Designing a minibinder against a ribosomal subunit interface protein

One phenylalanine stood out at the binding site, cradled by the aromatic and aliphatic side chains of a binder helix. It belonged to the target, a ribosomal subunit interface protein from a Patescibacteria bacterium. Every structure and binding effect described here was predicted by computation rather than measured.

Target sequence: MNIYFQTKSVEINQREKNFMAHRLYLFNTFFSWDTNAYIDIERTRPSHHGDDLYYVSIKIDDPQNQYFTEEYQENIRKAFDQAYRDMFRVVRSHRNKSRNLARRAGAKIKKLLKKRR

Starting binder sequence: GEEEENELFLEAIRQLDEQKELFKAAVAEIEEEAREEIAASGDDDEEDEIEEEAFRLSDEVEDEWYDAVEEIRDDYWRAVVAVIDADDAQ

Predicted structure:
């Protein structure tokens, strides 16, 4: 998995980038091919409040599938954590859909045999 | 430090690899049992029921695998944050 960062109105040190990248890299256990992941981070300012909101988006792009999640939170770590958890649900849902499509396409269980229990 | 963070990362990888092998083995056992039951059957409706049950069991095992993966990643996240927060306190 190749991981790319884009930042707007915010500075992220290398240690923070490495931490986010490592967490996404663990996510690669569901993939067996090269993928590109894009992390966009932006500091935003609500027009009527003094507190900043932080935007984080995660895009995972492989040859057949694209996944995208995004969050706004009071700090980057929380926004990334939530976007990451959302990504896990999206990937899990897509894999479930793929199994159901294989079943409807007449996927055969002829290779399935009674096991010893 | 970074060495501690790398050790936590490599341990998480090892645990994830183990869980993936457990998942593969469990699905293989479900598939083997269904194949044996289908081979012993002569009825198309019974074979369809065996296939549906094998799908249901495999879905349950895959959901357990996702839950195990989520737990390993959450434990990793907490451990690394604790290291970072301890370093920043110095």
């Amino acid at each position: 998995m190749n991981i790319y960062f884009q930042t707007k109105s915010v500075e992220i040190n290398q240690r923070e980038k490495n931490f986010m990248a490592h967490r996404l890299y663990l996510f690669n256990t569901f993939f067996s091919w090269d993928t590109n992941a894009y992390i966009d981070i932006e500091r935003t300012r609500p027009s009527h409040h003094g507190d900043d909101l932080y935007y984080v988006s995660i895009k995972i792009d492989d040859p057949q599938n694209q996944y995208f999640t995004e969050e706004y939170q009071e700090n980057i770590r929380k926004a990334f954590d939530q976007a990451y958890r959302d990504m896990f649900r999206v990937v899990r849902s897509h894999r479930n859909k793929s199994r159901n499509l294989a079943r409807r396409a007449g996927a055969k269980i002829k290779k399935l045999l009674k096991k010893r229990r | 430090g970074e060495e501690e963070e790398n050790e936590l990362f490599l341990e998480a990888i090892r645990q994830l690899d183990e869980q993936k092998e457990l998942f593969k083995a469990a699905v293989a056992e479900i598939e083997e049992e269904a194949r044996e039951e289908i081979a012993a059957s002569g009825d198309d409706d019974e074979e369809d029921e065996i296939e549906e049950e094998a799908f249901r069991l495999s879905d349950e095992v895959e959901d357990e695998w996702y839950d195990a993966v989520e737990e390993i990643r959450d434990d990793y996240w907490r451990a690394v944050v604790a290291v970072i927060d301890a370093d920043d306190a110095q």

That phenylalanine, the target's F19, shared a largely helical, arginine-rich surface with L26, F30 and F88. The 90-residue binder met it with two helices. Each candidate changed the binder and was compared with the incumbent, the leading design at that moment.

The first candidate, D74E, was computed to be neutral. In the binder's second helix, glutamate kept the salt bridges that aspartate had made to the target's R23 and R85. The binder settled a little differently, but either acid apparently served.

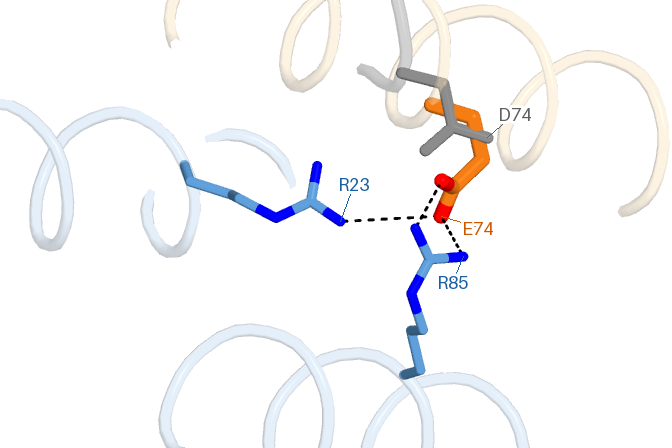
D74E beside the target's R23 and R85, with the old side chain in gray, the new one in orange and target residues in blue. These views use one predicted model apiece and draw its polar contacts as dashes; the description keeps to bonds found in a majority of the models.

E31F, in the first helix, also made no appreciable computed difference. Neither glutamate nor phenylalanine held a steady contact with the target, so the added ring had no evident partner.

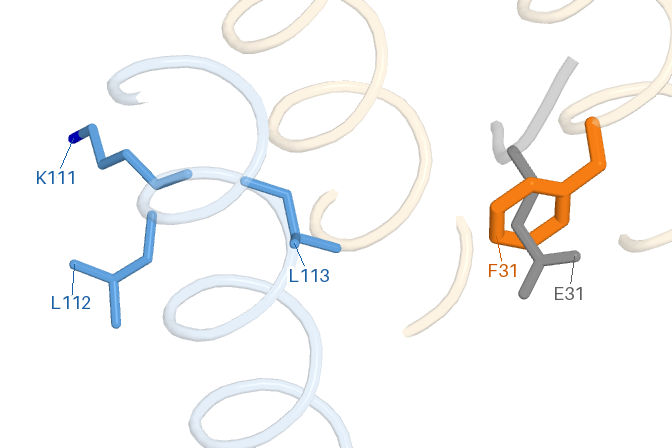
E31F with the target's K111, L112 and L113.

Y66H was computed to be unfavorable. In the second helix, tyrosine had rested against the target's F30, F88, R92 and R95 and hydrogen-bonded to R95. Histidine kept F30 and R92, hydrogen-bonding to the latter, but lost the others. A smaller, still polar ring probably suited this partly aromatic surface poorly.

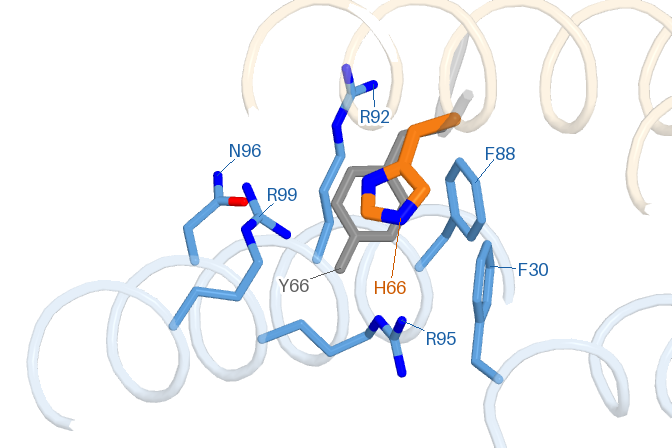
Y66H among the target's F30, F88, R92 and R95.

For F9I, the computed effect was negligible. Phenylalanine in the first helix had covered the target's H22, Y25 and L26, and isoleucine retained H22 and L26. A nonpolar side chain seemed sufficient even without a ring.

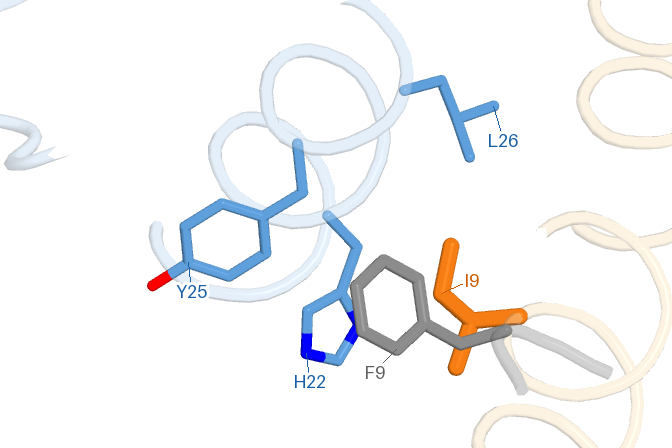
F9I facing the target's H22, Y25 and L26.

Y66L was computed to be favorable and became the incumbent. Leucine touched the target's F30 and R92, giving up tyrosine's contacts with F88 and R95, while the binder's neighboring W65 reached R95. Histidine had kept the same partners and fared worse, which suggested that nonpolar character mattered more here than hydrogen bonding.

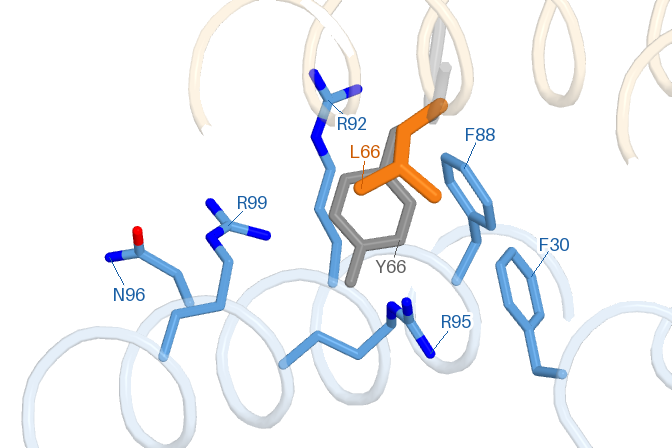
Y66L among the target's F30, F88, R92 and R95.

Together, F55N and W77R were computed to be strongly favorable, and both were carried forward. In the second helix, N55 preserved phenylalanine's contact with the target's R103 and added a hydrogen bond involving backbone. Tryptophan had spanned the target's F19, R23, R77, F80 and D81, whereas the new arginine lay against R23, near a like charge. The binder's L66 also reached the target's F88. These contacts did not readily explain so large a gain, and neither change could be credited alone.

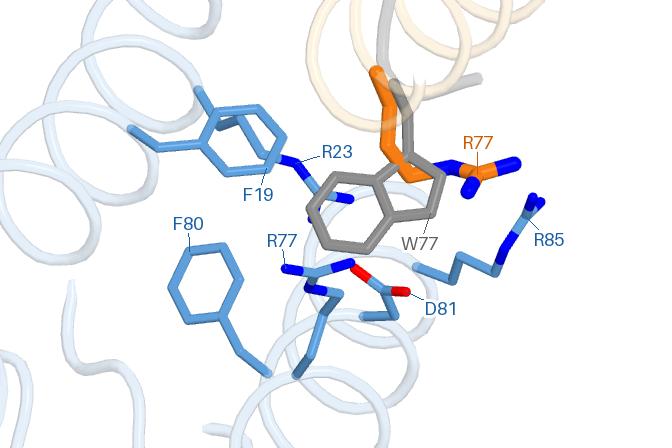
W77R with the target's F19, R23, R77, F80, D81 and R85.

The pairing of N6D with D59G was computed to be unfavorable. Position 6 in the first helix only grazed the target's H22, before and after. In the second helix, glycine erased D59's salt bridges to the target's R99 and R103, and the binder moved. Lost charge pairing and glycine's weak helix propensity were plausible causes, though N6D could not be excluded.

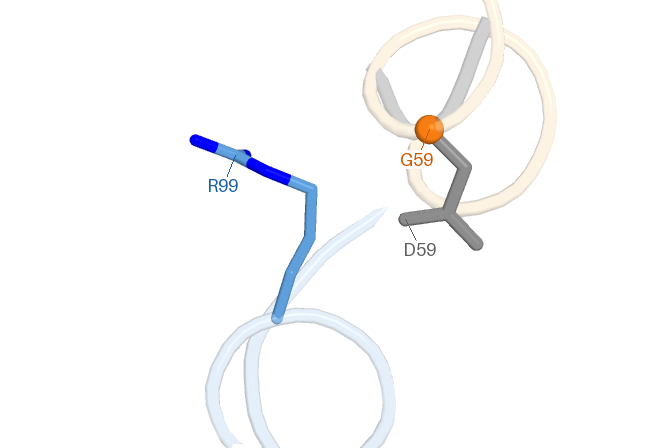
D59G near the target's R99, with the old binder superimposed on the new pose.

D63E left the computed binding essentially unchanged. This second-helix position kept both its salt bridge and its backbone hydrogen bond with the target's R92, whose flexible side chain presumably accommodated either acid.

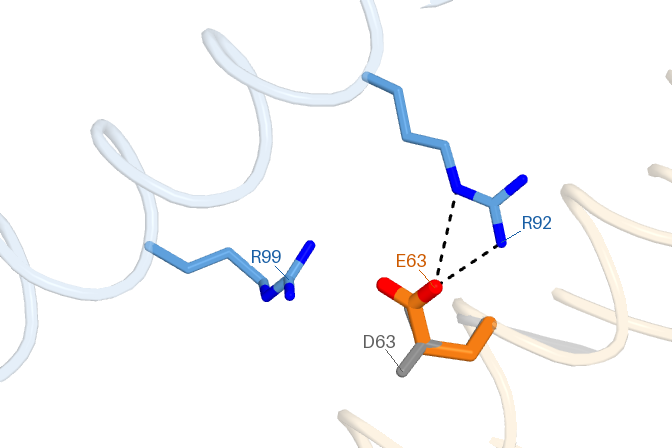
D63E beside the target's R92 and R99.

Combining F9Y and A54P was computed to be strongly unfavorable. No reliable binding arrangement emerged, so new contacts could not be read. F9 had lain against the target's H22, Y25 and L26, and A54 had only brushed its I109. Proline may have disrupted the second helix, or tyrosine's hydroxyl may have fitted poorly.

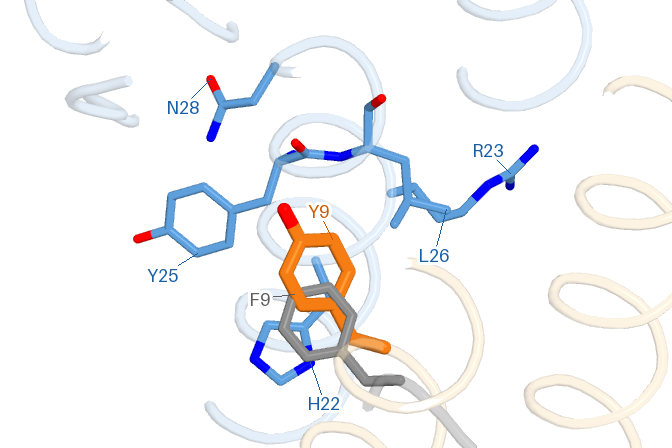
F9Y near the target's H22, Y25 and L26, with the variant superimposed on the earlier design's pose.

R77L with I84Q, both in the second helix, was computed to be unfavorable. Leucine stayed against the target's R23 and added Y84. Glutamine kept isoleucine's contact with the target's F19 and hydrogen-bonded to the target's R77. A polar amide beside F19 may have been costly, but the pair's effects could not be separated.

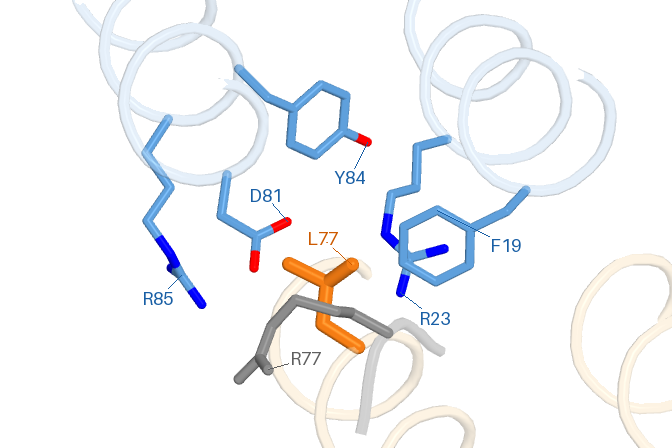
R77L with the target's F19, R23, D81, Y84 and R85.

On its own, F9N was computed to be strongly unfavorable. Where phenylalanine had covered the target's H22, Y25 and L26, asparagine left the complex without a dependable model. Since isoleucine had been tolerated, the likely requirement was nonpolar bulk.

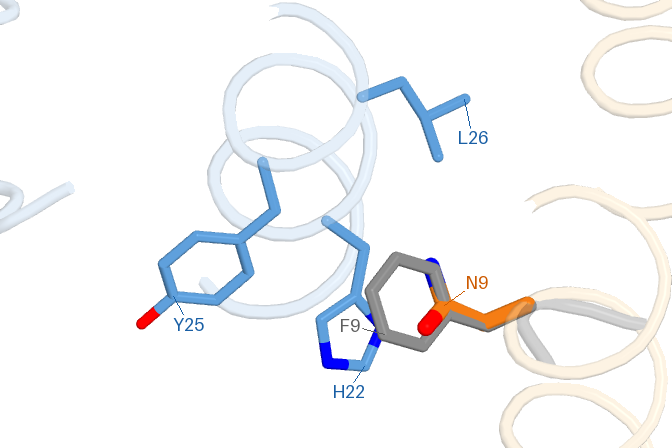
F9N near the target's H22, Y25 and L26, with the variant overlaid on the earlier design's pose.

The candidate carrying E5I and D67S was computed to be unfavorable. In the first helix, isoleucine lost E5's salt bridge to the target's R15 and found no stable partner. In the second, serine replaced D67's salt bridge to the target's R92 with a glancing contact. Either lost acid could have mattered on so basic a surface.

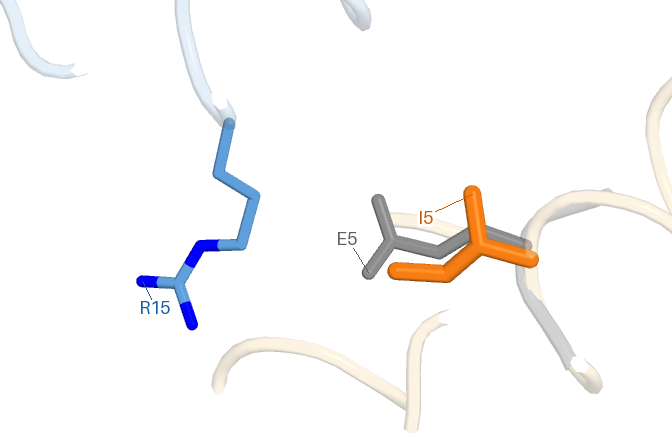
E5I beside the target's R15.

L66D combined with R77W was computed to be strongly unfavorable. Aspartate formed salt bridges with the target's R92 and R95 but abandoned leucine's contacts with F30 and F88. The restored tryptophan regained the target's F19, R77, F80 and D81. Placing a charge beside aromatic rings probably cost more than the salt bridges returned, although reversing W77R may have contributed.

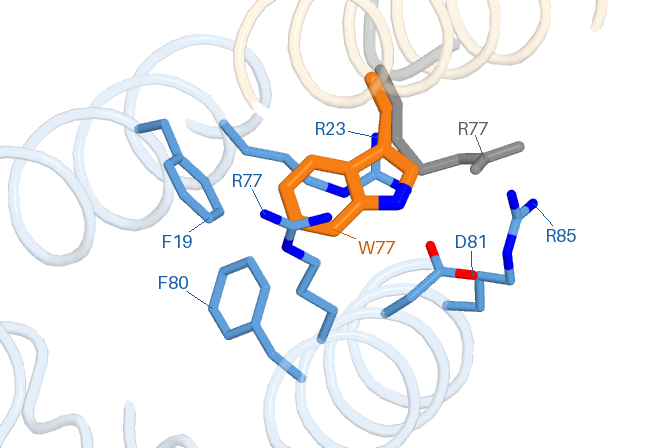
R77W with the target's F19, R23, R77, F80, D81 and R85.

R73L was computed to be favorable, giving a new incumbent. In the second helix, arginine had lain against the target's L26, Y84 and F88, hydrogen-bonding to Y84. Leucine gave up Y84, kept L26 and F88, and added F27. It likely matched this hydrophobic patch better, while removing a positive charge facing a basic target.

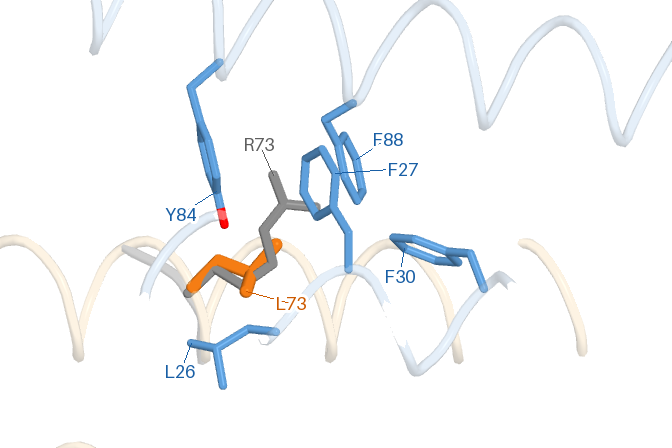
R73L among the target's L26, F27, F30, Y84 and F88.

Y76N together with R77W came out about even in the computation. Tyrosine in the second helix had touched the target's F19, R23 and L26; asparagine kept L26 and hydrogen-bonded to R23. Tryptophan reached F19, perhaps compensating for the lost ring, and removed the like charge near the target's R23 and R85. Its tolerance here pointed toward L66D as the earlier liability, without proving it.

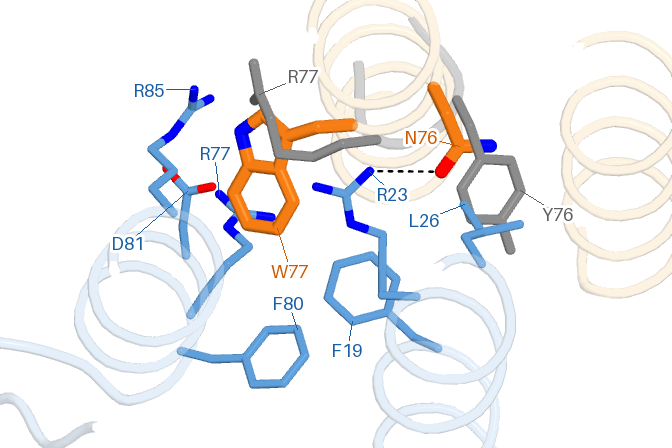
Y76N and R77W with the target's F19, R23, L26, R77 and D81.

The computed effect of A34E plus E51D was likewise neutral. In the first helix, alanine's faint contacts with the target's I109 and L113 disappeared. In the second, the shorter aspartate lost E51's contacts with the target's A107 and I109 and its hydrogen bonds to the backbone of K108 through K110. The binder's D48 gained a salt bridge to the target's K114, so this region seemed to offer alternative contacts.

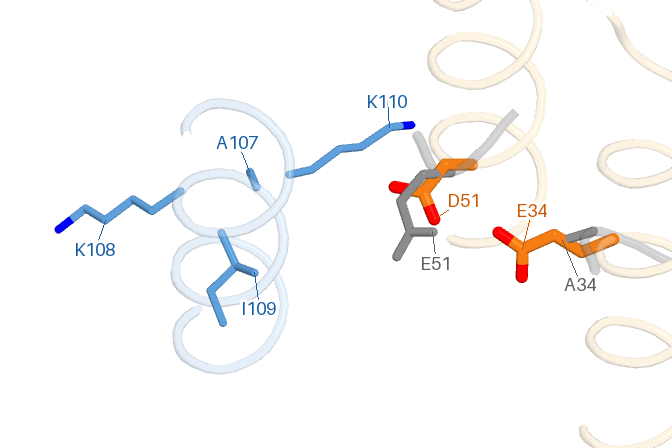
A34E and E51D near the target's A107, K108, I109 and K110.

R35I was computed to be neither favorable nor unfavorable. This first-helix position exchanged contact with the target's L113 for contact with R116, apparently an even trade.

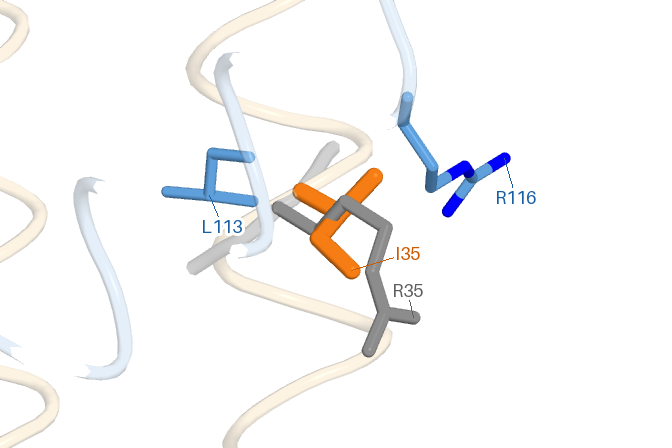
R35I beside the target's L113 and R116.

The best design overall carried F55N, Y66L, R73L and W77R. Relative to the start, it was computed to be strongly favorable, with a confidently predicted interface.

Final binder sequence: GEEEENELFLEAIRQLDEQKELFKAAVAEIEEEAREEIAASGDDDEEDEIEEEANRLSDEVEDEWLDAVEEILDDYRRAVVAVIDADDAQ

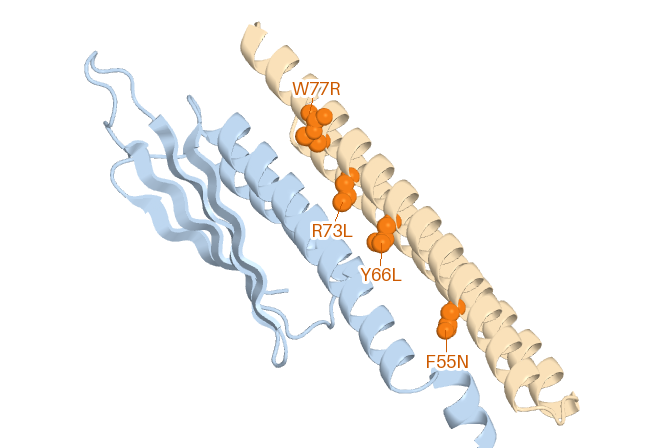
The final complex, with the target in pale blue, the binder in pale orange and side chains differing from the start as orange spheres.

The predictions favored a nonpolar center flanked by acids. Binder position 9 called for hydrophobic bulk, phenylalanine or isoleucine, against the target's H22 and L26. Leucine was preferred at position 66, beside the target's F30, and at 73, against its L26, F27 and F88. The binder's Y76, V80, V81 and I84 covered the target's F19. Asparagine at 55 and arginine at 77 were favored as a pair, their separate contributions unresolved.

Around that center, the binder's E5, D59, D63 and D67 paired with the target's R15, R92, R99 and R103. Acid length mattered little at 63 or 74, and the changes tried toward the target's C-terminal end had little effect. The predictions argued against asparagine at 9 and histidine at 66. Less directly, since these came in pairs, they warned against aspartate at 66, glutamine at 84, proline or glycine within the second helix, and removing acids that faced the target's arginines.